The target is a dehydratase from Williamsia.

Target sequence: MSGQTIRRERGLLYEDFRVGQTFDHHWGRTLSGSESKTYSTMTMNFCPIYFNDHYAAAQGYDGAVINPMLVFTTILGLSVEDLSEAGGPFLGIDDLVFDRPVYDGETVYARSETLSCRTSSSKPGWGIVSWRTSGFNQDQQQVLSFQRTNLARMKEKTT

Starting minibinder: GLNIRIDVWFDDDGTLHVRMRISDDDYPDDDDDDERREFLRGIAFFLALRAIQRYADEVYESGGPDARIRARIWMYYDEDEGTLFVRLELTAD

Co-folded model of the target and the binder:
């Protein structure tokens, strides 16, 4: 038997999740003021808090704030490999909390906890999984958290 | 095309409510409502993020670095109408 292709599984499936399970997601990501300014401009957001250090300082910040939606999408993205890489449709985000600003040069990390798992009666072969994902900085301070829900594909042998 | 209705209001507690009704007349009418539902959810998520961004801008401008922002989102897809209903609640404390 020559020429066999080896298929690698990517991501976790419904049966791999259980309530109370936790994930320390890979990598982390350092955020910069320059990418925050670019993100804000590309999304048509001209709020000076995100790009003018002097303006932000006058409002009580330690300089321009990293756009909170950039922080959120970064934390969400850090969670994807472990939670949704296997291709489960996104069903919703709930209870998104921004706990504190993030500034130029800070690094964010993500951690998740599985909150609930149930099979879908309307979509055979799929389960419904919810997680709480928390983002925290290099000093272990929480910067945001949110709950999300996805469909999660079940292992091939379900009927 | 896309049909989007958005209602926005503050309640007595200062919570900002956003309610959306989203449908698409021109989306291919086939037996698989899953494609329409997922497309509409993508649109709703994008609009919700935009609303959250605008709210966060306002809170950061007025509330200072200790303010906390909370967003809660609910979605319901009505298969009979081919319509996605969305509620978004935004608060700061």
């Amino acid at each position: 038997m020559s020429g066999q292709t080896i298929r690698r599984e990517r991501g976790l499936l419904y049966e791999d999740f259980r309530v109370g399970q936790t994930f320390d997601h890979h990598w982390g990501r350092t955020l910069s003021g320059s990418e925050s300014k670019t993100y804000s401009t590309m999304t048509m957001n001209f709020c000076p808090i995100y790009f003018n250090d002097h303006y932000a300082a006058a409002q009580g910040y330690d300089g321009a704030v990293i756009n909170p939606m950039l922080v959120f999408t970064t934390i969400l993205g850090l969670s994807v490999e472990d939670l949704s890489e296997a291709g489960g449709p996104f069903l919703g985000i709930d209870d998104l909390v921004f706990d504190r600003p993030v500034y130029d040069g800070e690094t964010v990390y993500a951690r998740s906890e599985t909150l609930s798992c149930r099979t879908s009666s309307s979509k055979p072969g799929w389960g419904i999984v919810s997680w709480r994902t928390s983002g925290f900085n290099q000093d272990q301070q929480q910067v945001l958290s949110f709950q999300r829900t996805n469909l999660a594909r079940m292992k091939e042998k379900t009927t | 095309g896309l049909n989007i209705r958005i209602d926005v209001w503050f309640d007595d507690d200062g919570t900002l409510h956003v309610r959306m009704r989203i449908s698409d007349d021109d989306y291919p009418d086939d037996d698989d409502d899953d494609e329409r539902r997922e497309f509409l959810r993508g649109i709703a998520f994008f609009l919700a993020l935009r609303a959250i961004q605008r709210y966060a801008d306002e809170v950061y401008e007025s509330g200072g670095p200790d303010a906390r922002i909370r967003a809660r989102i609910w979605m319901y897809y009505d298969e009979d109408e081919g319509t996605l209903f969305v509620r978004l609640e935004l608060t700061a404390d």

All structures and binding effects described here are computed predictions rather than measurements.

## Strand position 68

Problem: What does the binder swap R68→Q do?

Solution: It ranks far worse than the starting design. R68 forms a salt bridge with the target's D99, and with glutamine the binder cannot be placed reliably. Neutral glutamine cannot pair charges with aspartate, which probably explains the loss.

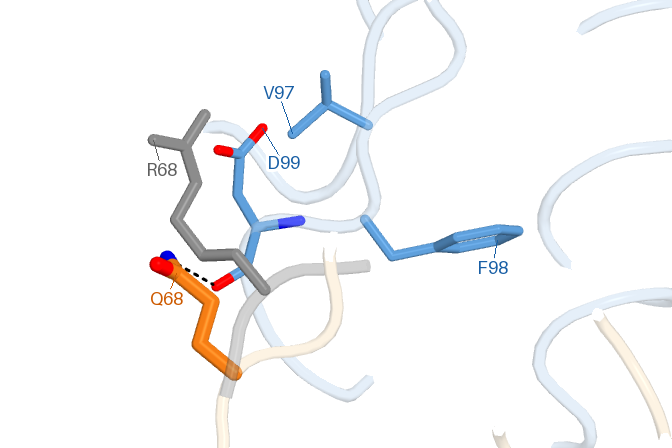
R68→Q near target V97, F98 and D99, with the old side chain gray, the new one orange and target residues blue. Dashes in these pictures mark polar contacts in a single prediction; a bond that most other predictions lack is treated as absent in the text.

## Along the first helix

Problem: How does the binder fare with F45→K, L49→S, Q53→R and D57→E?

Solution: Predicted affinity decreases sharply, and the binding mode becomes uncertain. Binder F45 and L49 normally cover a hydrophobic target patch including M69, F72, F90 and I93, while Q53 and D57 hydrogen-bond to the target. Lysine and serine seem ill suited to that patch, but no swap is isolated.

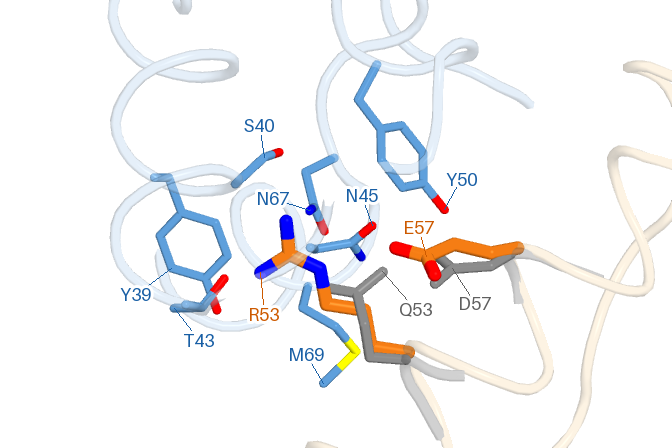
Q53→R and D57→E, overlaid on the earlier pose, near target N45, Y50, N67 and M69.

## Scattered positions

Problem: What follows from D7→E, D34→N, G64→R and Y76→V?

Solution: This variant ranks better and becomes the current lead. Binder position 34 trades a salt bridge with target K123 for a faint touch on S122. Position 64 loses a backbone hydrogen bond to target Y61, and binder E61 loses target Y55. Strand positions 7 and 76 make no lasting contact. These changes do not explain the gain.

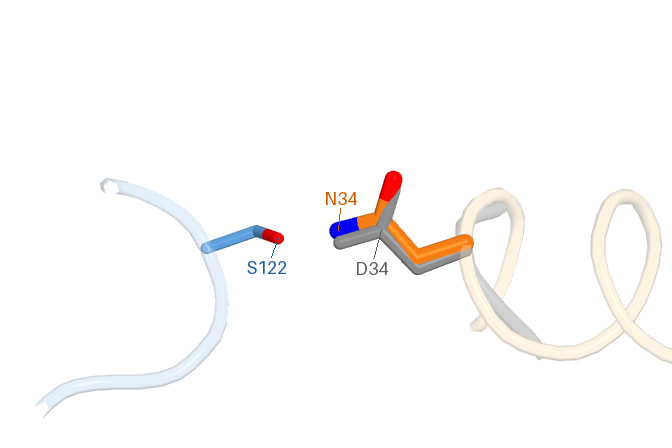
D34→N near target S122, with the old binder overlaid on the new pose.

## Helix position 38

Problem: Does shortening an acidic side chain with E38→D matter?

Solution: Predicted binding is essentially unchanged, so the current lead stays. E38 has no stable partner, and aspartate only grazes target K123. Binder R41 loses a hydrogen bond to the backbone of target L91 at no evident cost.

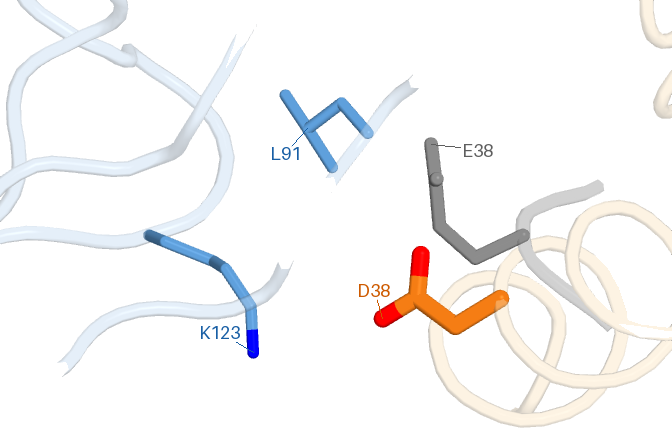
E38→D near target L91 and K123.

## Helix positions 41 to 60

Problem: What happens with R41→S, Q53→M, D57→Y and Y60→E?

Solution: The variant ranks far worse, with no dependable placement. In the current lead, binder D57 hydrogen-bonds to target N45 and Y50. Binder Y60 nestles among target I49, Y50, Y61, V65, P68 and P101, surroundings that probably disfavor a charged glutamate. The swaps cannot be judged separately.

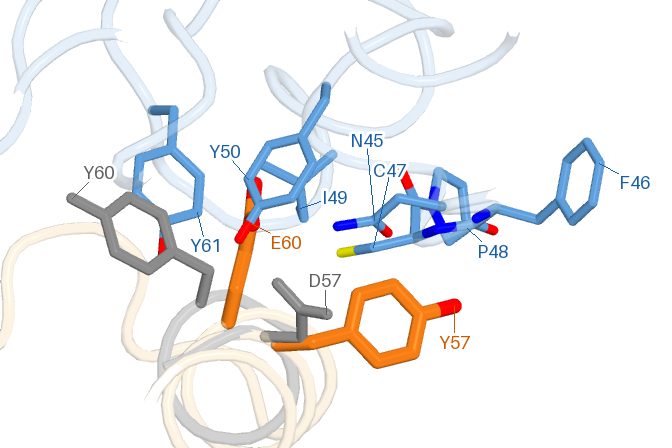
Y60→E and D57→Y, overlaid on the earlier pose, near target N45, C47, I49, Y50 and Y61.

## Helix position 57

Problem: What does D57→L do alone?

Solution: It is predicted to diminish binding greatly, leaving the binder's placement unresolved. Leucine resembles aspartate in shape but cannot accept hydrogen bonds from target N45 and Y50. This site appears to need polar chemistry as well as a fit.

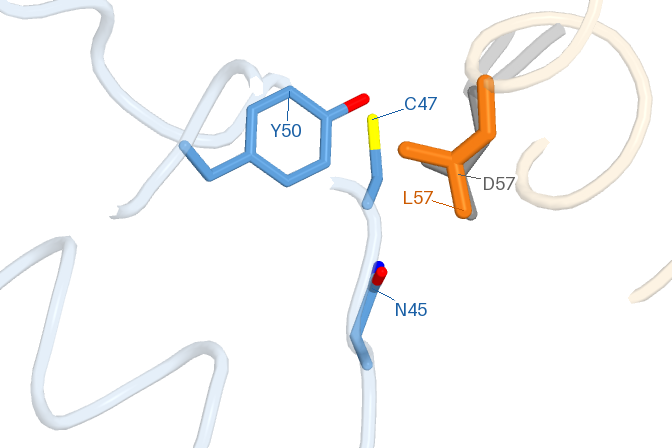
D57→L, overlaid on the earlier pose, near target N45, C47 and Y50.

## Aromatic and charged positions

Problem: How do F10→Y, R37→E, Y60→W and R87→H perform together?

Solution: Predicted binding is much reduced. Binder W60 touches target P68 and F98 but gives up tyrosine's other contacts, including the backbone hydrogen bond to target Y61. Binder E37 gains a salt bridge with target K123, and positions 10 and 87 stay off the interface. A poor fit for the larger ring is plausible, though not isolated.

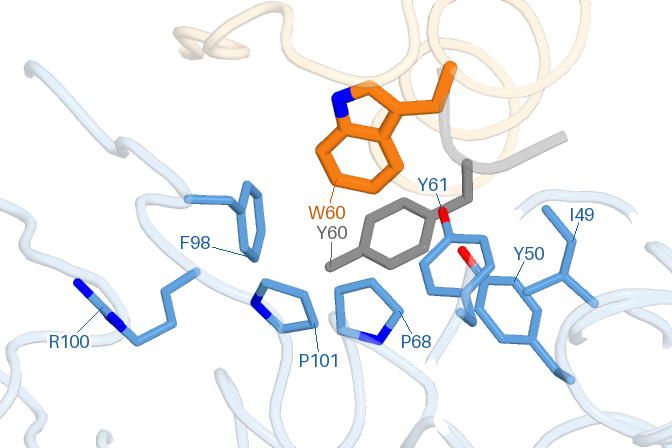
Y60→W near target I49, Y50, Y61, P68, F98 and P101.

## Loop position 65

Problem: What is the effect of P65→S?

Solution: Predicted affinity decreases. Serine still rests against target Y61, as proline does, but binder Y60 loses its packing with target I49 and Y61. Proline's rigidity may help hold the neighboring helix end in place.

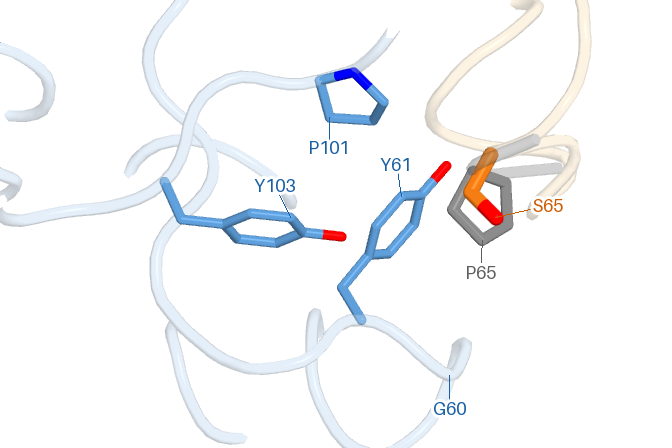
P65→S near target G60, Y61, P101 and Y103.

## Helix and strand together

Problem: How does a variant with E38→Q, D57→E, Y60→F and R70→H rank?

Solution: It ranks far worse, and no trustworthy complex emerges. The swaps look mild, but they lengthen binder D57, remove the hydroxyl of Y60 and replace R70, which forms a salt bridge with target D95. Any of these could contribute.

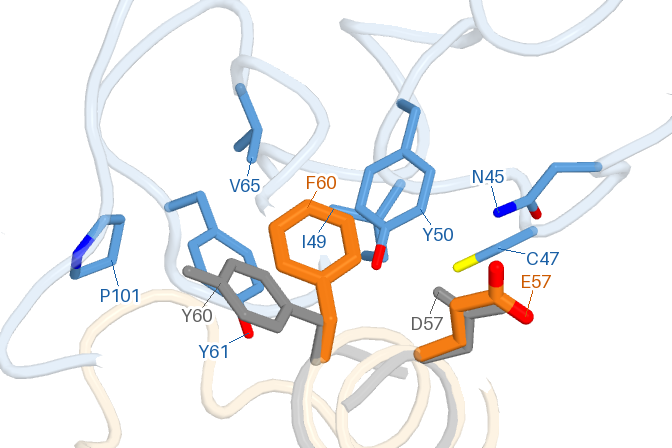
Y60→F and D57→E, overlaid on the earlier pose, near target N45, I49, Y50 and Y61.

## Around the loop

Problem: What do the aromatic swaps E61→Y, G63→W and A67→Y bring?

Solution: Predicted binding falls steeply, and the docking is uncertain. Binder E61 lies against target C47 and P48, while G63 skims target Q59 and Y61 and A67 skims F98 and D99. Large rings might crowd the target or distort this turn.

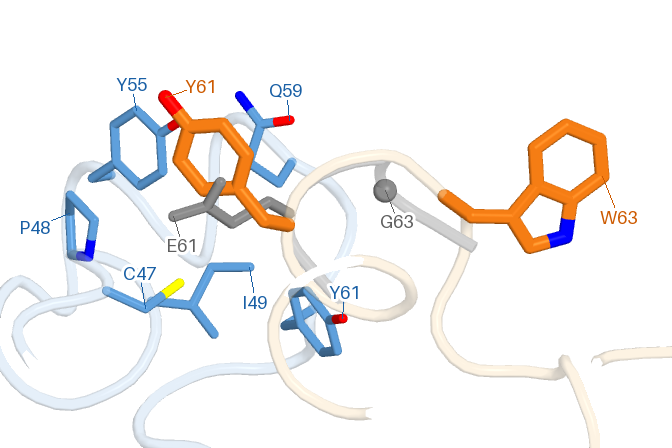
E61→Y and G63→W near target C47, I49, Y55, Q59 and Y61.

## Helix position 60

Problem: What happens with Y60→R alone?

Solution: The variant ranks far worse and has no well-defined position on the target. Flexible, charged arginine presumably cannot reproduce tyrosine's snug fit among the target's nonpolar and aromatic side chains. Since the tryptophan and phenylalanine variants also fare poorly, albeit with other swaps, aromatic character alone may not suffice.

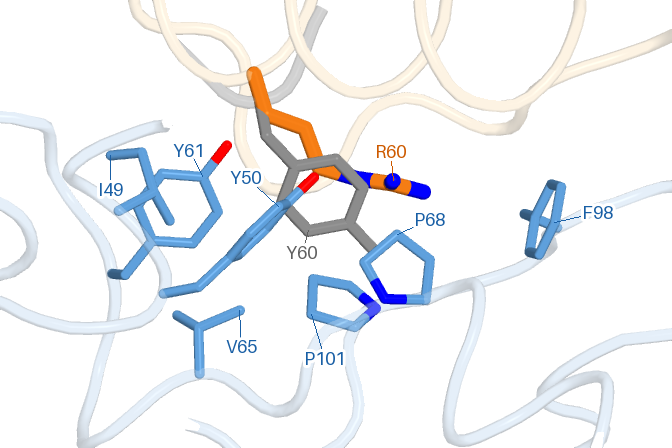
Y60→R, overlaid on the earlier pose, near target I49, Y50, Y61, V65 and P68.

## Loop position 63

Problem: How does G63→S affect the binder?

Solution: It is predicted to diminish binding markedly. Glycine only brushes target Q59 and Y61, whereas serine hydrogen-bonds to Q59, including its backbone, so the contacts do not explain the drop. The turn may need a backbone shape that glycine adopts most easily.

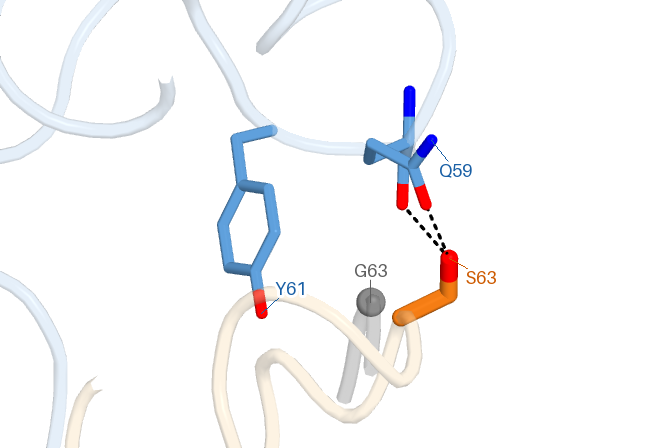
G63→S near target Q59 and Y61.

## Helix and last strand

Problem: What comes of L49→F, Y60→R, G82→R and R87→H?

Solution: Predicted affinity decreases greatly, with no credible binding geometry. Binder L49 contacts target M69 and F72, while positions 82 and 87 have no steady partners. Y60→R causes a large drop by itself, so this variant says little about the other swaps.

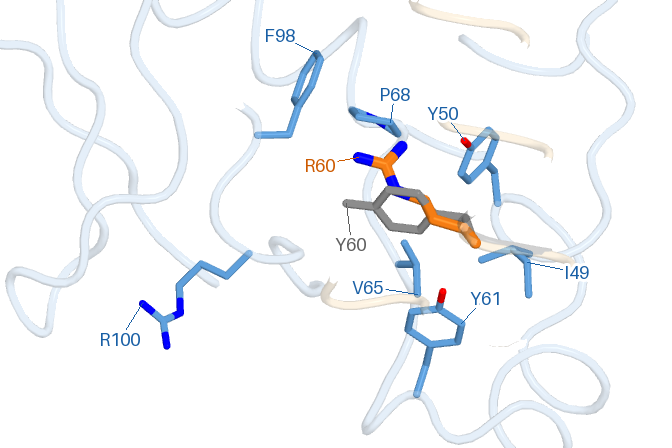
Y60→R, overlaid on the earlier pose, near target I49, Y50, Y61, P68 and F98.

## Helix position 49

Problem: What does L49→F do by itself?

Solution: It is predicted to boost binding and becomes the current lead. Phenylalanine keeps leucine's contacts with target M69 and F72 and also reaches I93, while binder F45 gains contact with target G92. The larger ring likely fills this hydrophobic patch more completely.

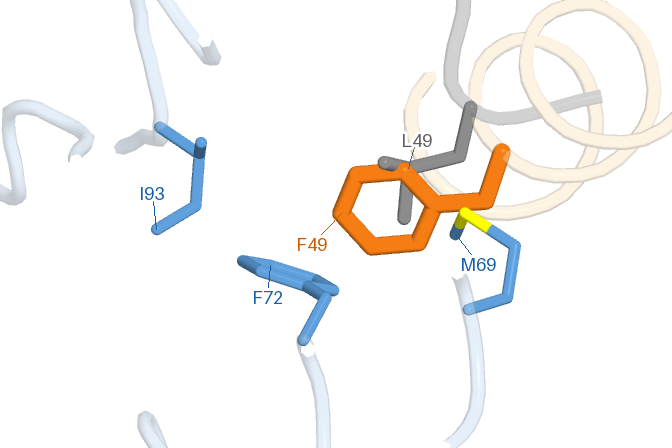
L49→F near target M69, F72 and I93.

## Two alanines and an arginine

Problem: How do R19→D, A48→I and A56→V fare?

Solution: Predicted binding is improved, and the swaps are carried forward. Binder A56 only grazes target Y50 and P68, whereas valine settles against P68 and F98. Positions 19 and 48 make no lasting contact, and binder Y60 loses its packing with target Y50, as does R68 with D99. Valine's added nonpolar bulk may explain the gain, but it is not tested alone.

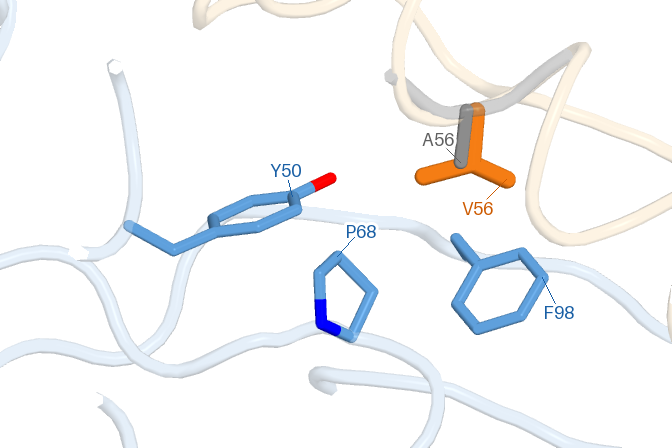
A56→V near target Y50, P68 and F98.

## What this target wants

The best design carries D7→E, R19→D, D34→N, A48→I, L49→F, A56→V, G64→R and Y76→V. It ranks far better than the start, with a confidently predicted interface.

Final sequence: GLNIRIEVWFDDDGTLHVDMRISDDDYPDDDDDNERREFLRGIAFFLIFRAIQRYVDEVYESGRPDARIRARIWMVYDEDEGTLFVRLELTAD

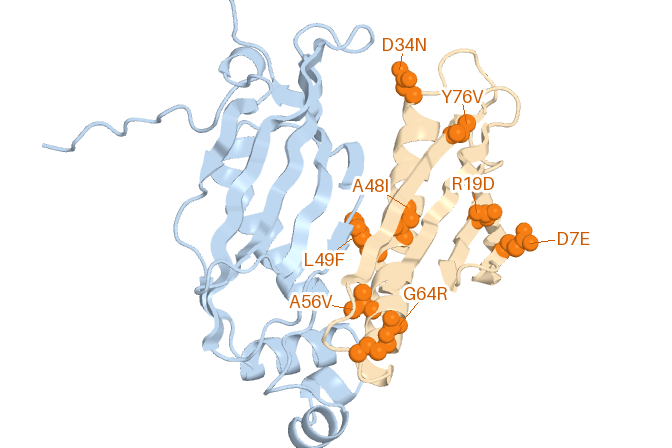
The final complex, with the target pale blue, the binder pale orange and side chains that differ from the start as orange spheres.

The predictions favor a binder helix with a hydrophobic face: F45 and F49 over target M69, F72, F90 and I93, and I52 and V56 against target P68, L96 and F98. Further along, they favor aspartate at 57 to hydrogen-bond with target N45 and Y50, and tyrosine at 60 among target I49, Y61, V65, P68 and P101.

Beside the helix, binder I69 and A71 pair backbones with the target's D95–F98 stretch, while R68 and R70 form salt bridges with target D99 and D95. In the connecting loop, the predictions favor keeping G63 and P65.

They argue against glutamine at 68, leucine at 57, arginine at 60 and, less directly, polar residues on the hydrophobic face or bulky rings around the loop. An added hydrogen bond or salt bridge does not guarantee better predicted binding.